The target is a GRAM domain-containing protein from Bacillales.

Target sequence: MKLKRNESIVQENIAANLFRGREGVGGKLTITSERLYFQPHSHNNQTQPLELHLNDITAVEKRNTLFVIPNGMKIKMHNGQEHKFVVWKRAEIIGMIQDTKMKQKMTVIIKTR

Starting binder sequence: PSEEDTKELLKQMRLAIKVLKKRGLSRKIITRLATKLINGFKAGDYDAINQTFVEAELIVESQ

Co-folded model of the target and the binder:
């Protein structure tokens, strides 16, 4: 991925699995100051990245895989789309996303240029 | 991965199989999914294990 001029990495190389259609797609998730970026592993049939801008995210919630396995999170988008991930340490990942969204809002508000 | 992370993963694998049995998936499907989990665990391929959890949920949702 190529960062914008004022964009910084919050956390990279987060192992994740995405529910995509009728498949589970393994890859790496990156949290930046502006977006979530999911890059599927190169050996998948579908290697197109998923890019979710923080401004378009309305909620990040815990969800349980198979109803009972506490390893999942759901990203809700302003347009009604939802993206389901399996990750390690989901509470930490959710917290990072939420903190990053808050910091992005504060940066925009206090920006004087 | 830590010893605690490994123990948690084994618990997740056992729990997944229990759910699949309760949902009435065929013995053939459960055996296939369990074999994928065990092979991933033996190989240290944790992405394969998590991908198998996702596959299992998709199968449950399709019935």
């Amino acid at each position: 991925m190529k960062l914008k001029r004022n964009e910084s990495i919050v956390q990279e190389n987060i192992a994740a699995n995405l529910f995509r259609g009728r498949e589970g797609v393994g890859g790496k998730l990156t949290i930046t100051s502006e977006r979530l970026y999911f890059q599927p592993h190169s050996h998948n049939n579908q290697t197109q990245p998923l890019e979710l801008h923080l401004n378009d995210i309305t909620a990040v919630e815990k969800r349980n895989t198979l109803f009972v396995i506490p390893n999942g999170m759901k990203i809700k988008m302003h347009n009604g789309q939802e993206h389901k991930f399996v990750v390690w340490k989901r509470a930490e990942i959710i917290g990072m996303i939420q903190d990053t969204k808050m910091k992005q809002k504060m940066t925009v508000i206090i920006k004087t240029r | 991965p830590s010893e605690e992370d490994t123990k948690e993963l084994l618990k997740q694998m056992r729990l997944a199989i229990k759910v699949l049995k309760k949902r009435g998936l065929s013995r053939k499907i459960i055996t296939r999914l369990a074999t994928k989990l065990i092979n991933g665990f033996k190989a240290g391929d944790y992405d394969a294990i998590n991908q198998t959890f996702v596959e299992a949920e998709l199968i449950v949702e399709s019935q």

All structures and binding outcomes here are computed predictions, untested by experiment.

We begin with A16V in the binder's first helix and E57K in its third. With both in place, the modelled binder appears to underperform the starting design, which remains the running best. Val16 settles against target Ile69, which alanine only grazed. Glu57, however, formed a salt bridge with target Arg63 and a hydrogen bond to the backbone of target Leu66. Lysine loses both and puts a positive charge beside that arginine, the likelier cause of the decline.

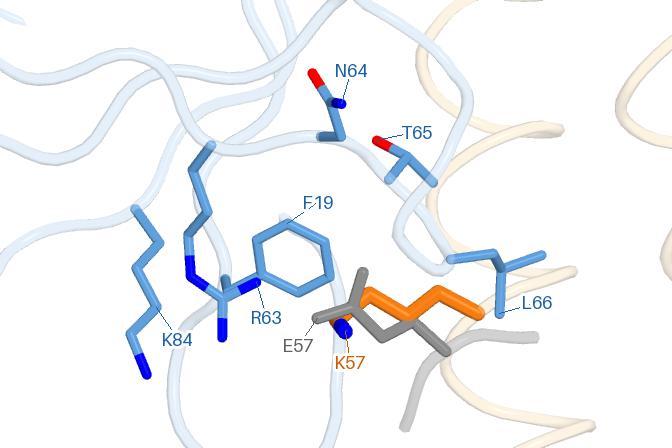
E57K near target Phe19, Arg63, Thr65 and Leu66, with the old side chain gray, the new one orange and target residues blue. Throughout, dashed lines are the polar contacts of just the one model drawn; the text goes by what most predictions agree on, which may be fewer bonds.

The next step pairs K28R with Q51H. The prediction is a better binder, and both edits are carried forward. Binder position 28, in the second helix, has no stable target contact with either side chain. In the third helix, His51 keeps glutamine's hydrogen bond to the backbone of target Gly24 and also rests against target Asn17. A ring that can both pack and hydrogen-bond plausibly suits this spot, though neither edit is tried alone.

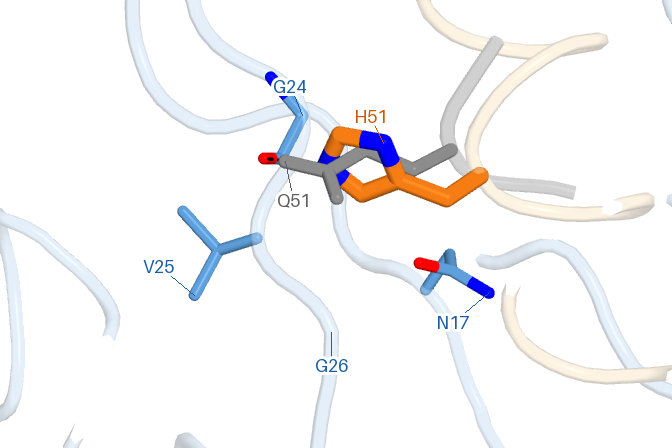
Q51H beside target Asn17 and Gly24.

For R23E, in the first helix, the computed outcome is flat, so Arg23 stays. Arginine lies against target Phe67, whereas glutamate hardly reaches it, and binder Val19 picks up a contact with that ring. This charge reversal seems to disturb nothing essential.

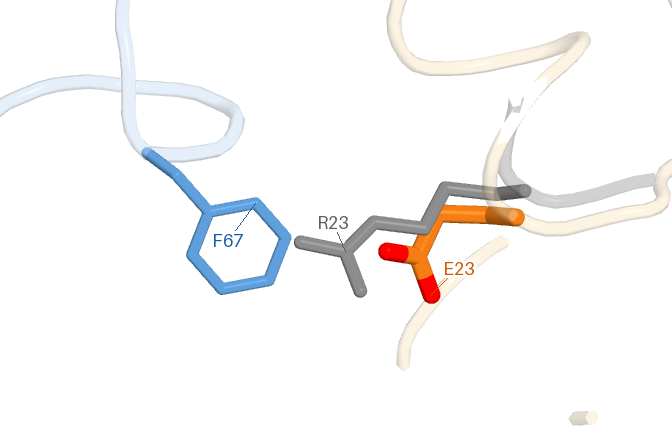
R23E beside target Phe67.

With E61K in place, the binder is predicted to match the running best, and the edit is dropped. Glu61, near the end of the third helix, only brushes target Phe67. Lysine brings its positive charge close to target Arg63 and Lys84 without apparent cost, perhaps because a side chain at a helix end can turn toward water.

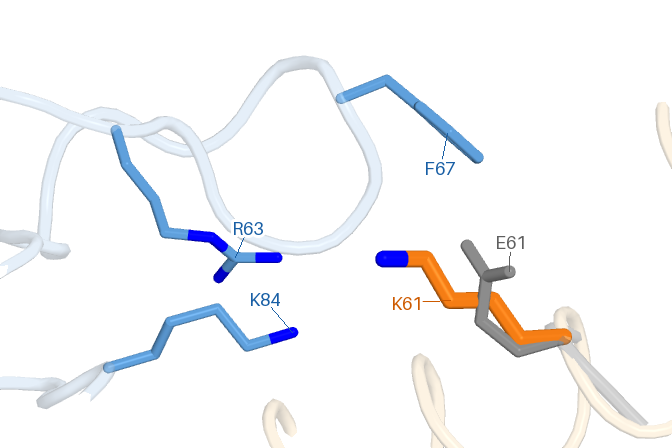
E61K near target Arg63, Phe67 and Lys84.

N50H, in the third helix, probably gives a better binder according to the prediction, and it joins the running best. Asparagine packs against target Val86, while histidine reaches both Val86 and Trp88. Binder Asp47 also gains a hydrogen bond to that tryptophan. This edit comes alone, so the gain is its own, and the likely reason is that a larger, flat ring covers more of the nonpolar patch.

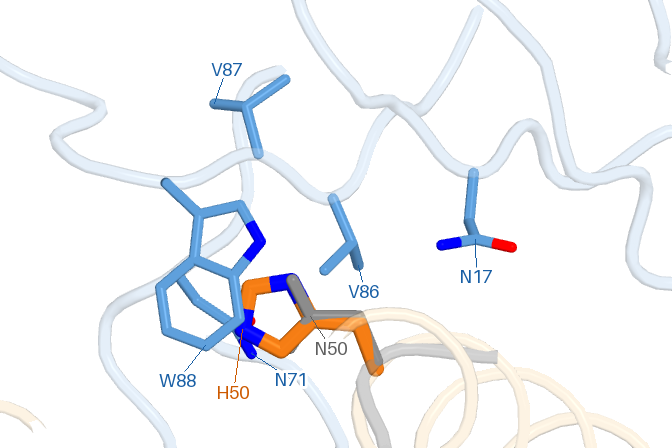
N50H among target Val86, Val87 and Trp88.

One helical turn along, V54A has a negative computed effect on binding, so valine stays. Val54 spans target Phe19 and Val86, but alanine reaches only Phe19. Binder Tyr46 and Asp47 lose their contacts with target Trp88 as well, although the first helix gains some there. Removing two methyl groups seems to loosen the packing in this design.

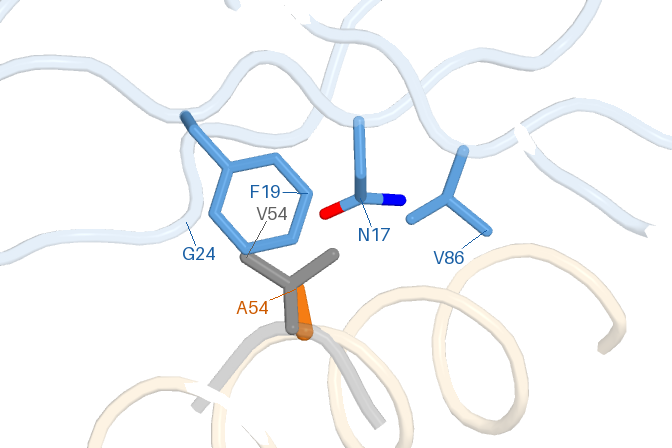
V54A near target Phe19 and Val86.

With L58I and V60A together, the binder appears to match the running best in predicted binding, and neither is kept. Ile58 preserves leucine's contacts with target Phe19 and Glu23 and adds Arg22. Ala60 gives up only a glancing touch on target Leu66 and Phe67. Exchanging similar hydrophobic groups and trimming a marginal one would be expected to change little.

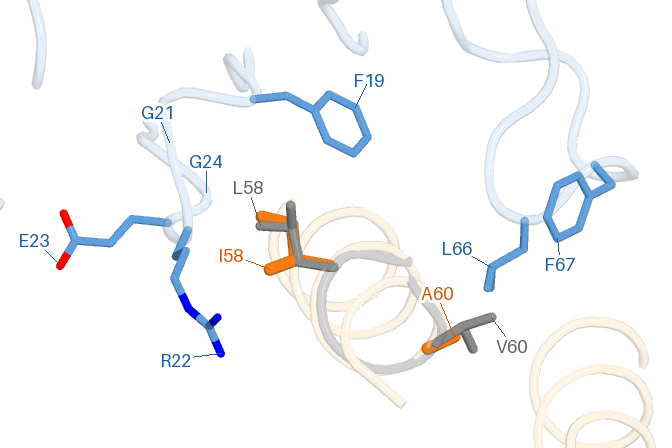
L58I and V60A near target Phe19, Arg22, Glu23, Leu66 and Phe67.

R23E returns, now alongside binder His50. It is again predicted to be neutral and is left out. Glutamate once more withdraws from target Phe67, which supports the inference that arginine's contact there is dispensable.

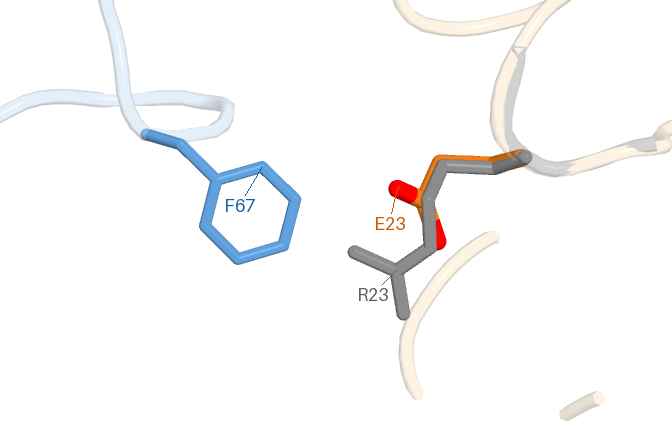
R23E next to target Phe67.

For L20P with L58Y, computed binding is about level, and the running best stands. Pro20 loses leucine's faint contact with target Leu66, and proline usually strains a helix. Tyr58 keeps target Phe19 and Glu23, packs against Arg22, and hydrogen-bonds to Arg22 and the backbone of Arg20. Position 58 appears to have room for a ring, although a gain there could be hiding a cost from the proline.

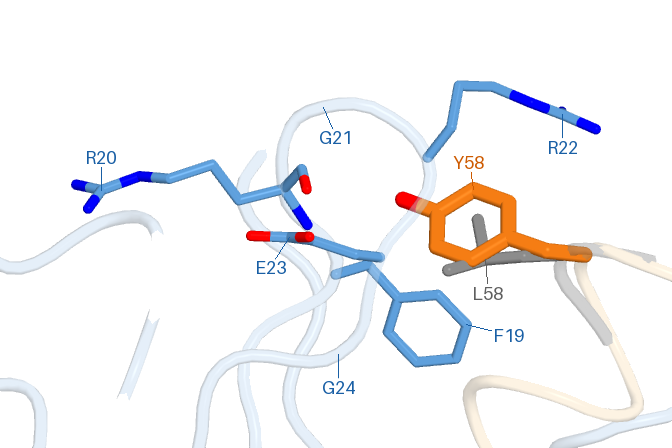
L58Y beside target Phe19, Arg20, Arg22 and Glu23.

With D47L and V54W in place, the modelled binder falls far below the running best, and both are discarded. Leu47 trades aspartate's hydrogen bond with target Trp88 for contacts with Asn17. Trp54 still meets target Phe19 but contacts Lys84 instead of Val86. Binder His50 also leaves target Trp88, and binder Glu57 leaves target Phe19. Tryptophan may be too bulky for valine's space and so displace its neighbors, though the leucine could share the blame.

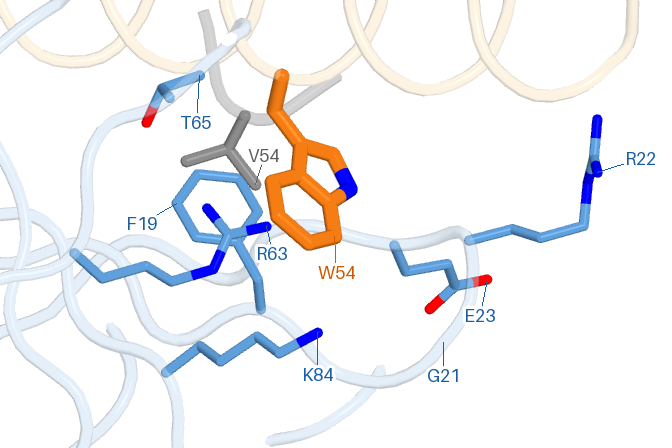
V54W near target Phe19, Arg63 and Lys84.

Next come Y46K and D47N, early in the third helix. The prediction points to a worse binder, so neither is retained. Lys46 still lies against target Trp88, but offers a flexible, charged chain in place of an aromatic face. Asn47 loses the hydrogen bond to that tryptophan and only skims target Ala15 and Asn17. Either change could weaken the hold on Trp88.

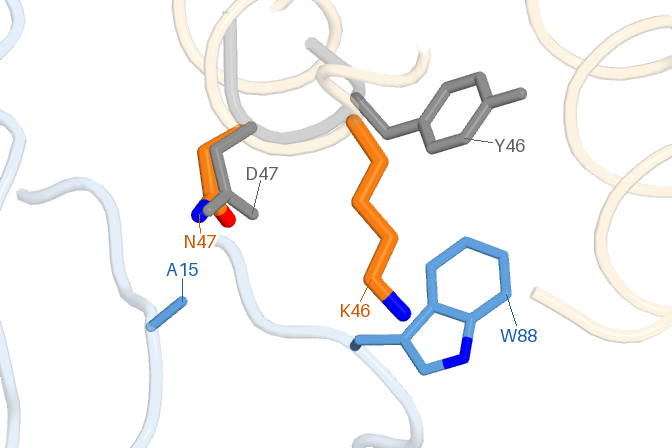
Y46K and D47N near target Ala15 and Trp88.

For L20M with V60K, the computed outcome is strongly negative, and the running best is unchanged. Leu20 and Val60 lie at the fringe of target Leu66, with Val60 also near Phe67, and neither replacement makes a lasting contact. Binder Asp47 loses its hydrogen bond, but that also happens in the neutral proline step. Lysine may sit poorly beside this oily loop, yet the contacts do not explain so large a drop.

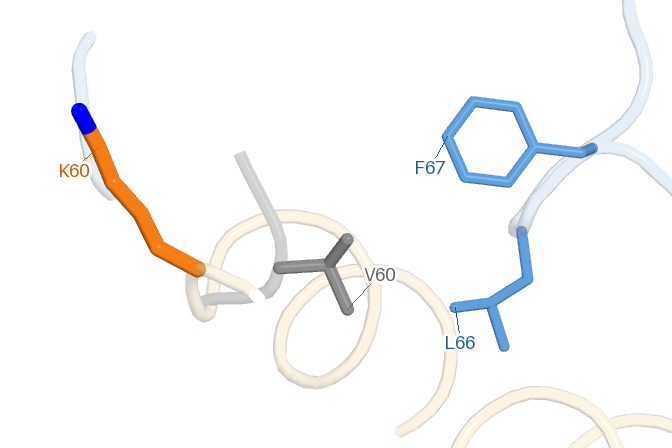
V60K near target Leu66 and Phe67.

With F53D alone, the binder is predicted to underperform the running best by a wide margin, so phenylalanine stays. Phe53, in the third helix, packs against target Ile69. Aspartate makes only fleeting contact with target Phe67, Val68 and Ile69. The likely penalty is twofold: hydrophobic packing disappears, and a charge that prefers water is left facing nonpolar side chains.

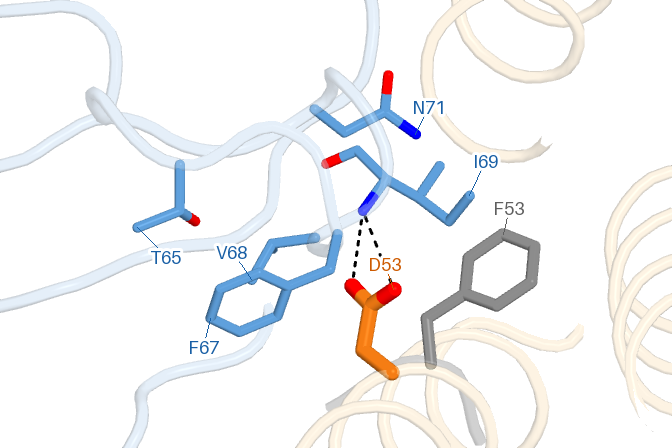
F53D near target Phe67, Val68 and Ile69.

The following step combines F41I and Y46W. This is probably a better binder, as modelled, and both edits enter the running best. Binder position 41, in the second helix, makes no lasting target contact before or after. Trp46 presents a broader ring to target Trp88, which binder Asp5 and Glu8 now also contact, while binder Gln12 reaches target Pro70. The gain comes despite Asp47 losing its bond to Trp88. Fuller enclosure of that tryptophan may help, as may altered packing within the binder.

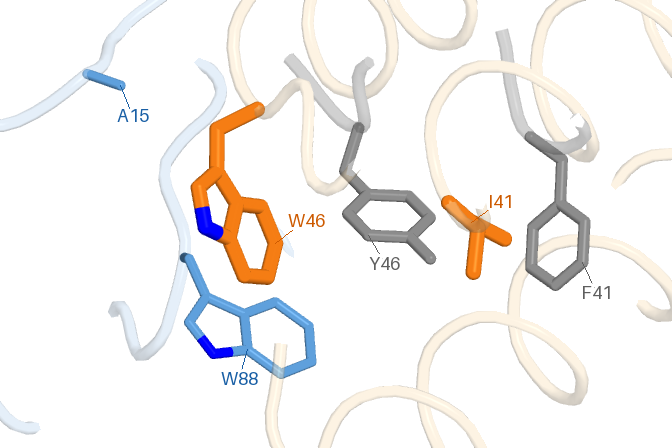
F41I and Y46W, with target Ala15 and Trp88.

For V19I with L20R, computed binding is essentially unchanged, and the pair is set aside. Ile19 extends valine's contact with target Leu66 to Val68, while Arg20 abandons the contact that leucine now makes with Leu66. These first-helix changes may offset each other, or both may matter little.

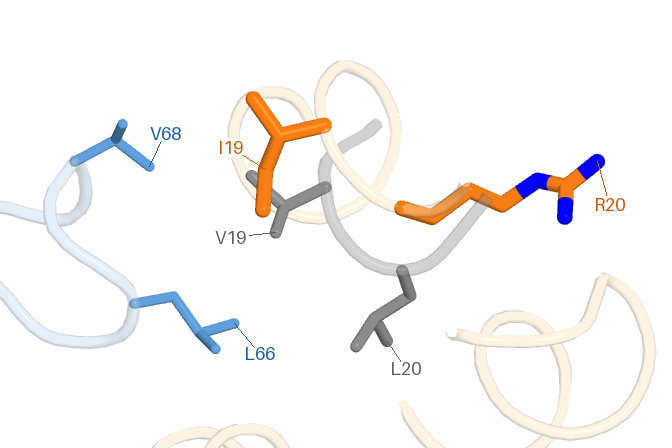
V19I and L20R near target Leu66 and Val68.

With W46Y and V54A in place, the binder is expected to match the running best, and neither is adopted. Tyr46 still packs against target Trp88. Ala54 keeps target Phe19 but loses Asn17 and Val86. Elsewhere, binder Asp5 and Asp47 gain salt bridges to target Lys89 and Lys28, which may compensate. This sequence differs from the earlier, unfavorable V54A design only by F41I, so alanine's cost seems to depend on context, and Trp46 cannot safely take sole credit for the gain it shared with Ile41.

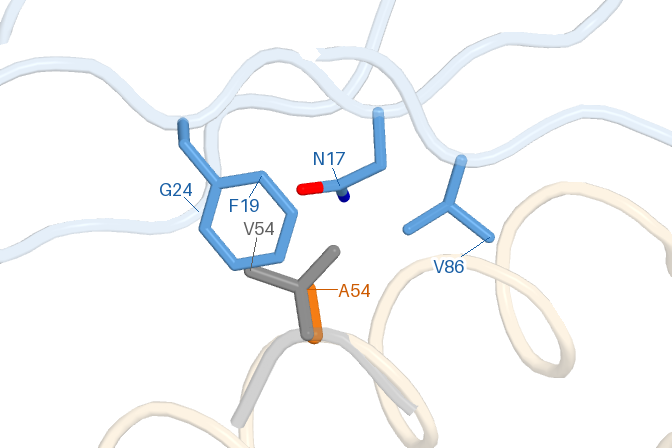
V54A near target Asn17, Phe19 and Val86.

The overall best design carries K28R, F41I, Y46W, N50H and Q51H. It is predicted to bind far better than the start, with a confidently modelled interface.

Final binder sequence: PSEEDTKELLKQMRLAIKVLKKRGLSRRIITRLATKLINGIKAGDWDAIHHTFVEAELIVESQ

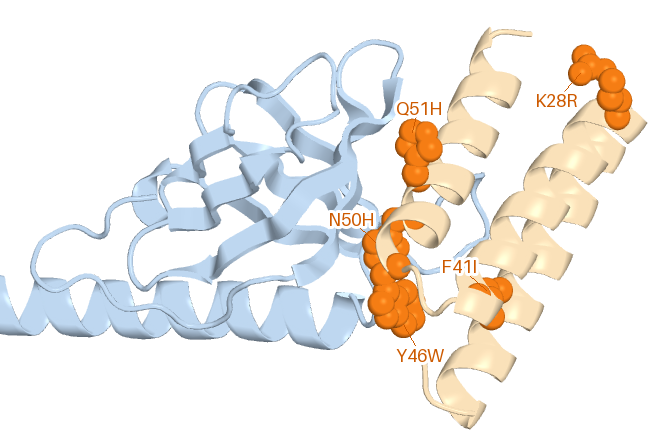
The final complex, with the target pale blue, the binder pale orange and side chains that differ from the start as orange spheres.

The predictions favor a binder whose third helix carries the interface, supported by the first. They favor an aromatic ring at binder position 46 against target Trp88, histidine at 50 across target Val86 and Trp88, and probably histidine at 51 beside target Asn17 and Gly24. Position 53 calls for a large hydrophobic group against target Ile69, and 54 for a compact one between target Phe19 and Val86. Glutamate at 57 complements target Arg63, and aspartate at 47 is the safer choice, although its partner varies. Binder positions 23, 58 and 61 appear more forgiving.

The clearest thing to avoid is aspartate at binder position 53. Lysine at 46, 57 or 60 and tryptophan at 54 are also suspect, though each is seen only alongside another edit.